# A nanobody interface with a DUF1450 protein from Mycoplasmatota

The target, a DUF1450 domain-containing protein from Mycoplasmatota: MNEFKVCDICDAVNSESLIKRLKEIDVEAKIVVGCQGFCGIGATKPFVIVNGIPAIADTENEVIEKVKEMLNK

The starting nanobody: QVQLQESGGGLVQAGGSLRLSCAVSGSSGIIFYMGWYRQAPGKQREFVASIFSSGSTDYRDSVKGRFTISRDNAKNTVYLQMNSLKPEDTAVYYCNAIIYDEDDYGYAEDYWGQGTQVTVSS

The two are predicted to dock like this:
Amino acid sequence: MNEFKVCDICDAVNSESLIKRLKEIDVEAKIVVGCQGFCGIGATKPFVIVNGIPAIADTENEVIEKVKEMLNK
Amino acid sequence: QVQLQESGGGLVQAGGSLRLSCAVSGSSGIIFYMGWYRQAPGKQREFVASIFSSGSTDYRDSVKGRFTISRDNAKNTVYLQMNSLKPEDTAVYYCNAIIYDEDDYGYAEDYWGQGTQVTVSS
Repeated sequence: MNEFKVCDICDAVNSESLIKRLKEIDVEAKIVVGCQGFCGIGATKPFVIVNGIPAIADTENEVIEKVKEMLNK
Repeated sequence: QVQLQESGGGLVQAGGSLRLSCAVSGSSGIIFYMGWYRQAPGKQREFVASIFSSGSTDYRDSVKGRFTISRDNAKNTVYLQMNSLKPEDTAVYYCNAIIYDEDDYGYAEDYWGQGTQVTVSS
């Protein structure tokens, strides 16, 4: 079972958009919402933590593509 | 222990209406996200509607204008009003919620209900 951690307080992260798109990738994945230890990065770049590993990029679309690659999808 | 309980499913004729409820127990936390999903036999579970704590809603295209998601924060319950039902809406409907739990140090976690059957006869 995959786990996605999504920040809901980082300026560069649109948590609502990310959650919708992550559920499209894996509807049954566990989603955890909260910010820990990434506030500096999340001020300027979107990201999601995929099974404990950060997927970080300049845009949300690139983050989603990284998530798919990390999950071999 | 957080639990989601769906209710309101049943058998209805095409063109009819049903109102689904998803009640959250075992937590006094805020529902950050509530989504309704459905699964017909032999198909993958698919998105139907969602609502965030912000009030932002989203719907699957095939249900827009027929289904309305809403919430009652006082009852910790989210509803799906389903109007103009069609046979293709027949499925088990699951609620999914991301809920701030009092034991999670400010984190919200994902939970699923057991599902409720909706059957629309032609």

The site comprises a target helix bearing Ser15, Glu16, Ile19, Lys20 and Lys23, a strand running from Lys30 to Val33, and loop residues including Asp8, Val27, Gly34 and Cys35. Numbering is sequential along each chain and follows no antibody scheme. All structures and binding outcomes are computed predictions rather than measurements. Each variant alters the nanobody that is the current lead, initially the starting design.

## CDR1 and CDR2 against the helix

The first variant changes Tyr33 to His and Phe52 to Leu. Tyr33 rests on target Lys23, and Phe52 on target Glu16, Ile19 and Lys20. As modeled, the pair appears to impair binding severely. No reliable bound arrangement emerges, so the two substitutions cannot be judged separately, although both shrink side chains that cover the helix.

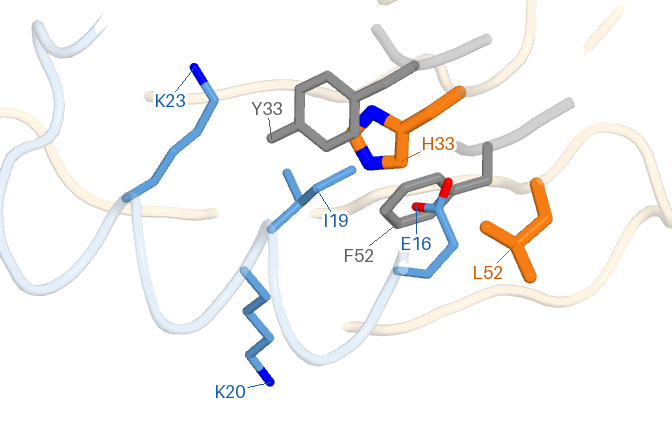
Tyr33 to His and Phe52 to Leu, with old side chains gray, new ones orange, and target Glu16, Ile19, Lys20 and Lys23 blue. In every panel, a dashed line is a polar contact in that particular model; the text follows the consensus of the predictions, so the two can differ.

Asp58 to Trp replaces a residue that lies against target Lys20 and forms a salt bridge with it. After this substitution, predicted affinity is lower. Trp58 still touches the lysine and binder Ser56 gains a hydrogen bond to target Glu16, but the salt bridge disappears and Phe52 loses contact with Lys20. The bulky indole may disturb the neighboring packing.

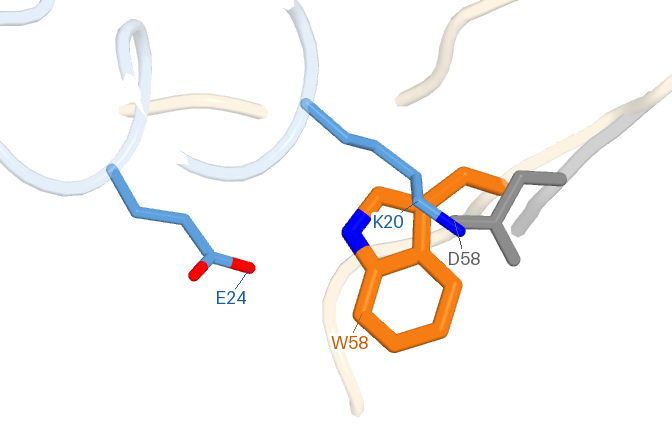
Asp58 to Trp, beside target Lys20 and Glu24.

Phe52 to Ile alters only the ring covering target Glu16, Ile19 and Lys20. There is reason to expect much weaker binding. The complex cannot be placed with confidence, but the result suggests that hydrophobicity alone does not replace a flat aromatic face here.

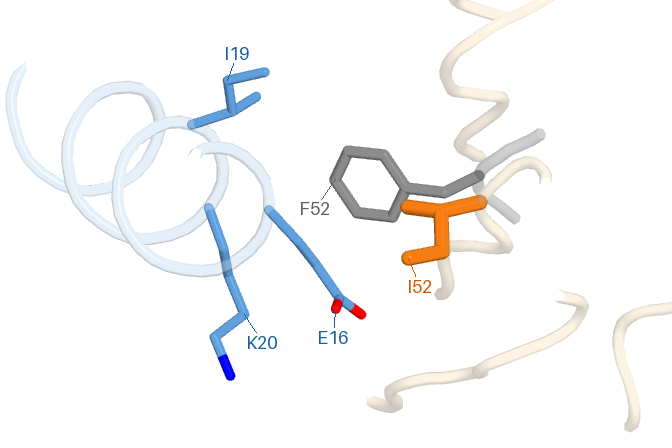
Phe52 to Ile, with target Glu16, Ile19 and Lys20.

## The strand, the helix and the Asp8 loop

Glu109 to Tyr changes a CDR3 residue that only grazes target Lys30, Ile31 and Val32. In the calculation, it appears to boost binding. Tyr109 settles against Val32, probably giving that nonpolar side chain better cover than a carboxylate can. This variant becomes the current lead.

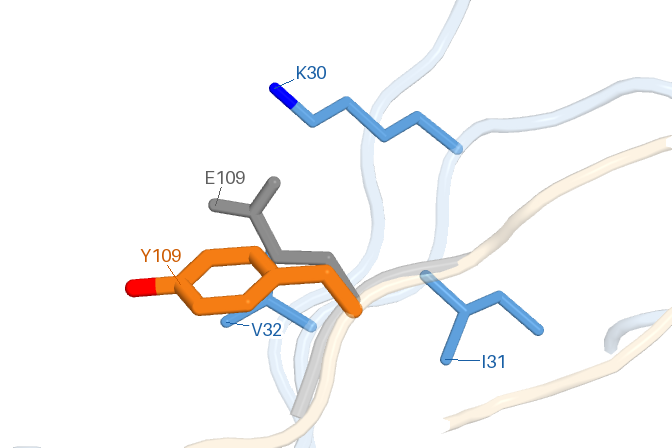
Glu109 to Tyr, along target Lys30, Ile31 and Val32.

The next variant combines Phe32 to Trp with Tyr100 to Arg. Phe32 contacts target Ile19 and Val33, while Tyr100 hydrogen-bonds to target Asp8. Following these substitutions, the target is predicted to be bound better than by the current lead, and both are carried forward. Trp32 additionally reaches target Ser15, Arg100 forms a salt bridge with Asp8, and binder Tyr33 now meets Ile19. The broader ring and the complementary charge could each contribute.

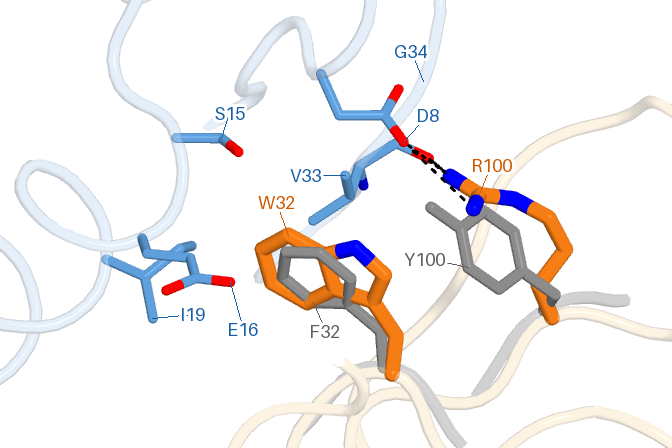
Phe32 to Trp and Tyr100 to Arg, with target Asp8, Ser15, Ile19 and Val33.

Tyr33 to Glu puts an acid in place of the ring lying on target Ile19 and Lys23. The modeled effect is a severe impairment of binding. Glu33 scarcely reaches Ile19 and forms no salt bridge with Lys23, while binder Phe52 and Ile98 lose some packing. New contacts with target Lys20 and Lys30 apparently cannot offset a loosened hydrophobic center.

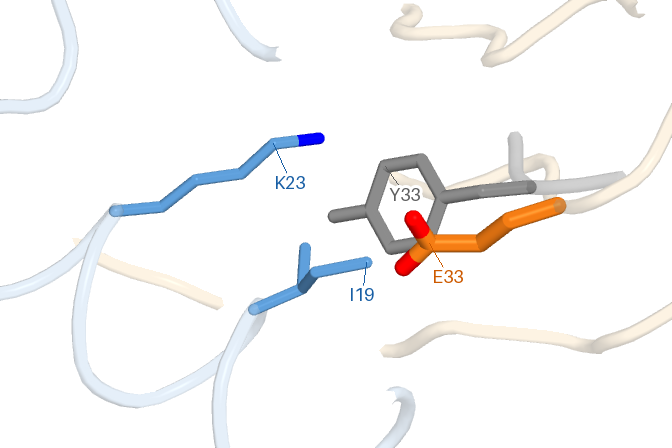
Tyr33 to Glu, near target Ile19 and Lys23.

Ser54 to Tyr and Asn96 to Leu replace hydrogen-bond partners of target Glu16 and Lys23, respectively. With both in place, computed affinity is far lower. No dependable structure is obtained, so crowding and lost hydrogen bonds remain only possible causes.

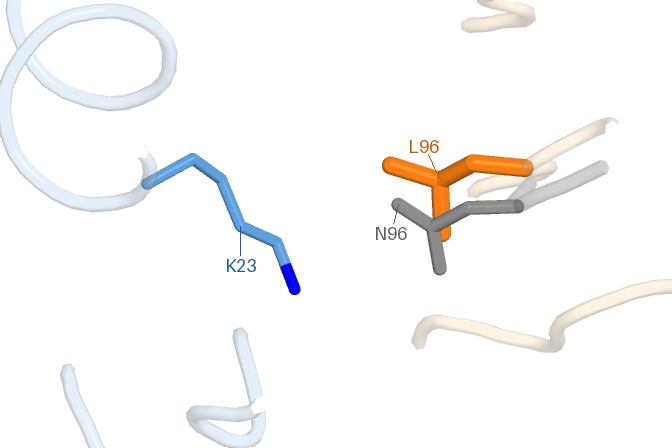
Asn96 to Leu, beside target Lys23.

Ile98 to Thr is paired with Tyr109 to Phe. Ile98 spans target Ile19, Ile31 and Val33, and Tyr109 covers target Val32. Binding is expected to be much weaker. Thr98 retains only Val33, whereas Phe109 keeps its contact and binder Trp32 gains contacts with target Asp8. The smaller, more polar threonine is the likelier cause, though it is not tested alone.

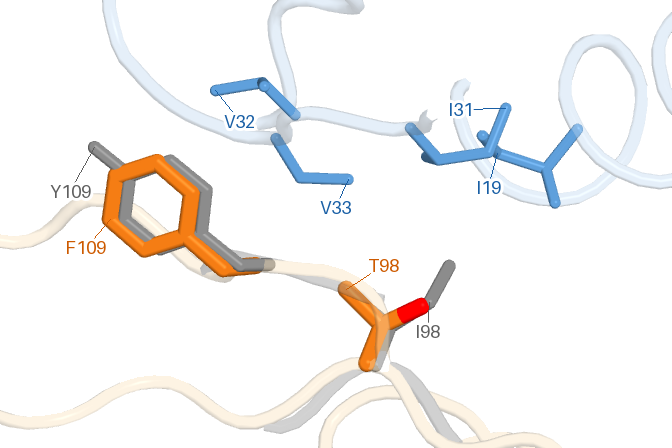
Ile98 to Thr and Tyr109 to Phe, with target Ile19, Ile31, Val32 and Val33.

Tyr109 to His exchanges the ring on target Val32 for a smaller one. In the prediction it appears roughly neutral, and the lead keeps tyrosine. His109 makes the same contact, suggesting that a ring matters more here than the phenolic hydroxyl.

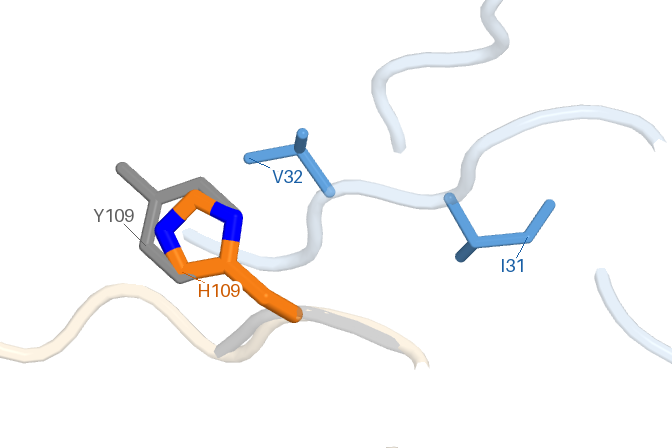
Tyr109 to His, with target Ile31 and Val32.

Trp32 to Val comes with Asp110 to Leu. Trp32 touches target Ser15, Ile19 and Val33, while Asp110 lies along target Lys30 and Ile31 and hydrogen-bonds to the latter's backbone. The variant is predicted to hold the target far less well than the current lead. The new valine makes no persistent contact, and Leu110 keeps the packing and main-chain bond with Ile31 but loses the side-chain bond and the Lys30 contact. Either position could be responsible.

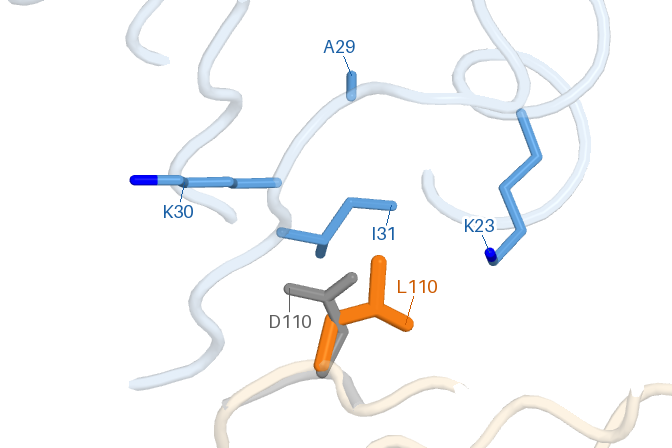
Asp110 to Leu, near target Lys23, Ala29, Lys30 and Ile31.

Phe52 to Pro removes the ring over target Glu16, Ile19 and Lys20. When modeled, it appears to impair binding greatly. Pro52 reaches only Glu16, and binder Tyr33 and Ile98 also lose contacts, although salt bridges form to target Lys20 and Lys23. Together with the isoleucine result, this suggests that the phenyl ring helps seat the nanobody on the helix.

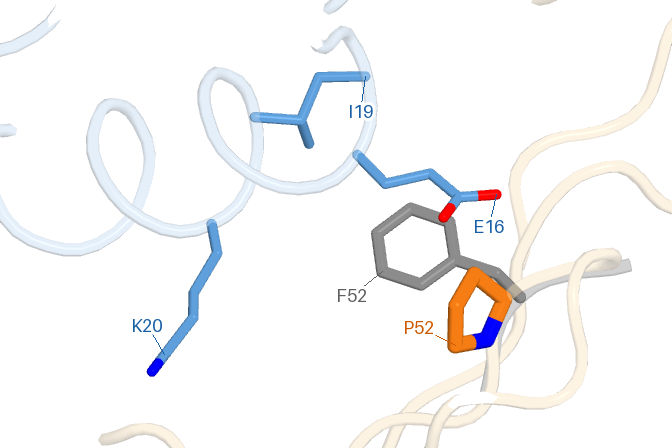
Phe52 to Pro, with target Glu16, Ile19 and Lys20.

## CDR3 and CDR1 around the strand and loops

Tyr107 to Phe removes the hydroxyl from a residue that contacts target Val32, Gly34 and Cys35 and hydrogen-bonds to the Cys35 backbone. Afterward, predicted affinity is about the same, and the lead is unchanged. Phe107 keeps only Val32 and Gly34, so the Cys35 interactions seem dispensable.

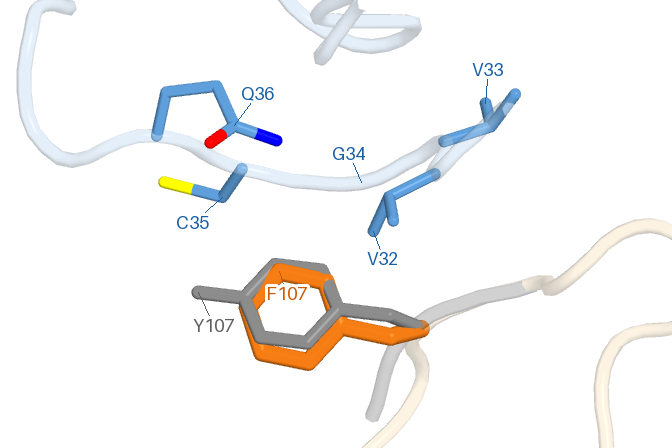
Tyr107 to Phe, along target Val32 through Gln36.

Trp32 to Phe and Tyr109 to Arg alter the rings resting on target Ser15, Ile19 and Val33 and on target Val32, respectively. There is reason to expect weaker binding. Phe32 touches only Ile19, Arg109 brings a positive charge close to target Lys30, and binder Tyr33 and Asp110 lose some packing. Reduced nonpolar cover and charge repulsion are both plausible causes.

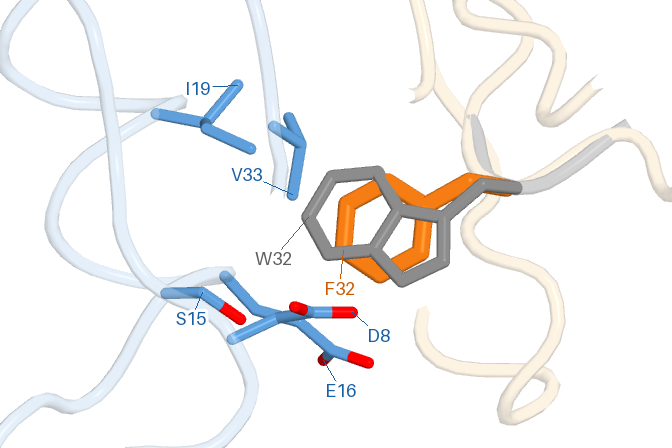
Trp32 to Phe, with target Ser15, Ile19 and Val33.

Arg100 to Phe replaces the salt-bridge partner of target Asp8, while Asp103 to Glu alters a residue with no stable target contact. By the calculation, the pair appears to compromise binding. Phe100 hardly meets Asp8 and Glu103 remains unengaged, which points to the lost charge pair without isolating it.

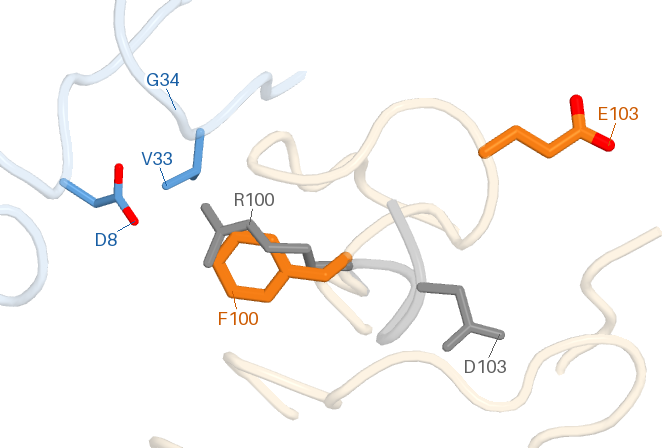
Arg100 to Phe and Asp103 to Glu, with target Asp8, Val33 and Gly34.

Met34 to Val is combined with Tyr107 to Leu. Met34 has no lasting target contact, and Tyr107 lies on target Val32, Gly34 and Cys35. The target is predicted to be bound better than by the current lead, so both substitutions are retained. Leu107 covers Val32 and Gly34, as Phe107 does, and binder Val34 stays out of steady contact. The contacts do not explain the gain.

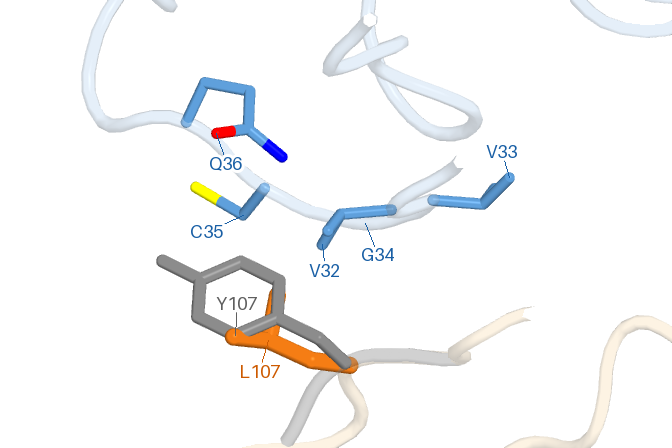
Tyr107 to Leu, along target Val32 through Gln36.

## Polar contacts on the helix and strand edge

Asp58 to Ser and Asn96 to Leu change a residue now resting on target Lys20 without a salt bridge and one hydrogen-bonded to target Lys23. Modeled together, they appear to impair binding. Ser58 hydrogen-bonds to Lys20, but Leu96 only brushes Lys23, and binder Tyr33, Ile98 and Trp112 each lose a contact. Asn96 may help position Lys23, although neither substitution is tested alone.

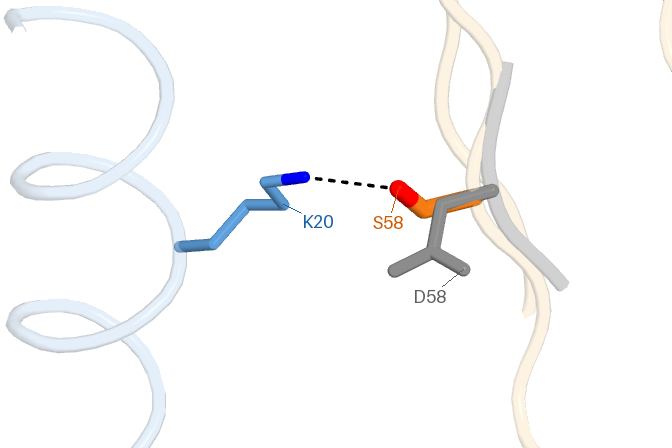
Asp58 to Ser, beside target Lys20.

Ser54 to Gly and Asp110 to Glu alter hydrogen-bond partners of target Glu16 and Ile31, respectively. After these substitutions, computed affinity is much lower. Gly54 disengages, though binder Ser56 now bonds to Glu16. Glu110 keeps its bonds to Ile31 and trades contact with target Lys30 for a salt bridge to target Lys23. These modest shifts do not readily account for so large a loss.

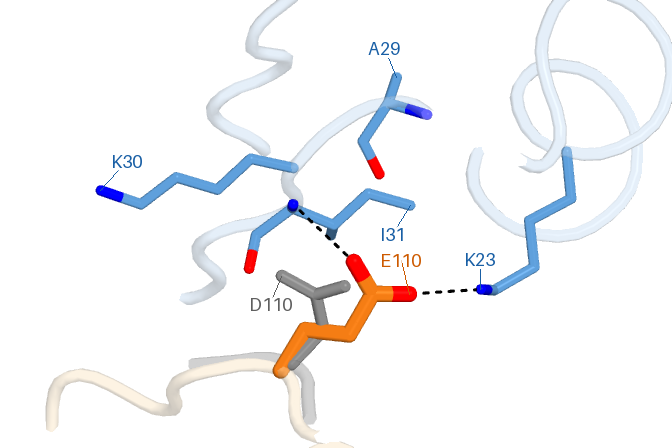
Asp110 to Glu, near target Lys23, Ala29, Lys30 and Ile31.

Phe52 to Asn and Asp110 to Phe replace the ring on target Glu16, Ile19 and Lys20 and the acid along target Lys30 and Ile31. Far weaker binding is expected. No trustworthy complex results, but the outcome agrees with every other variant that changes either position.

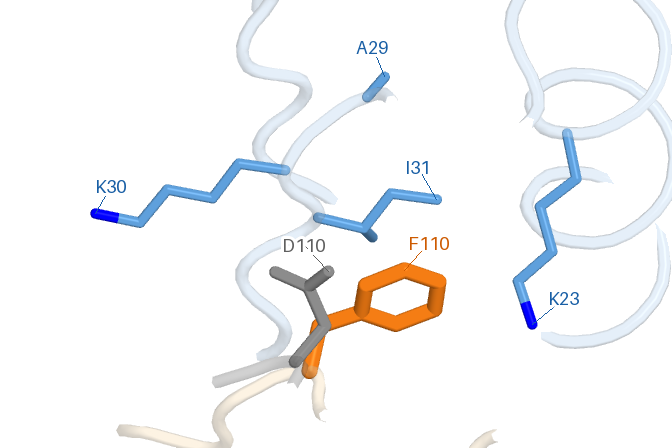
Asp110 to Phe, near target Lys23, Ala29, Lys30 and Ile31.

## The interface as a whole

The best design carries Phe32 to Trp, Met34 to Val, Tyr100 to Arg, Tyr107 to Leu and Glu109 to Tyr. It is predicted to bind far better than the starting nanobody, with a confidently modeled interface.

Its sequence: QVQLQESGGGLVQAGGSLRLSCAVSGSSGIIWYVGWYRQAPGKQREFVASIFSSGSTDYRDSVKGRFTISRDNAKNTVYLQMNSLKPEDTAVYYCNAIIRDEDDYGLAYDYWGQGTQVTVSS

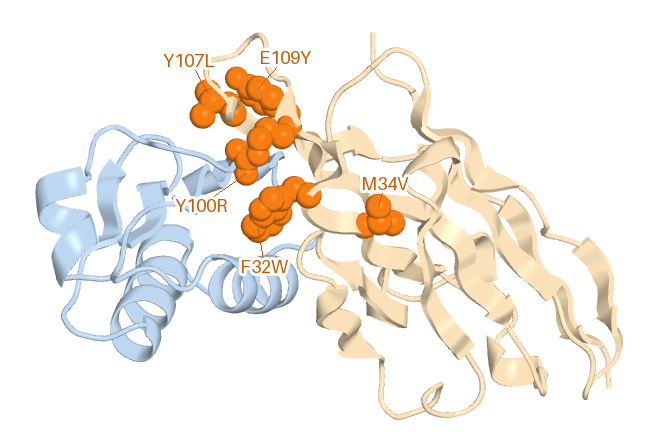
The final complex, with the target pale blue, the nanobody pale orange, and side chains that differ from the start as orange spheres.

The predictions favor a binder that covers target Ile19, Val33 and their surroundings with large nonpolar side chains: Trp32, Tyr33, Phe52 and Ile98. The evidence is most direct for the aromatic rings at binder positions 33 and 52. Along the strand, they favor a tyrosine or histidine ring at 109 over target Val32, Leu107 in combination with binder Val34, and backbone pairing of Ala108 and Asp110 with target Val33 and Ile31. The preferred polar partners are Arg100 for target Asp8, Ser54 for target Glu16, Asp58 beside target Lys20 and Asn96 for target Lys23, mostly on the evidence of paired substitutions.

They disfavor shrinking the central side chains or making them polar, placing tryptophan at 58 and, less certainly, replacing Asp110 or putting a positive charge near target Lys30. In these models, added salt bridges do not make up for lost central packing.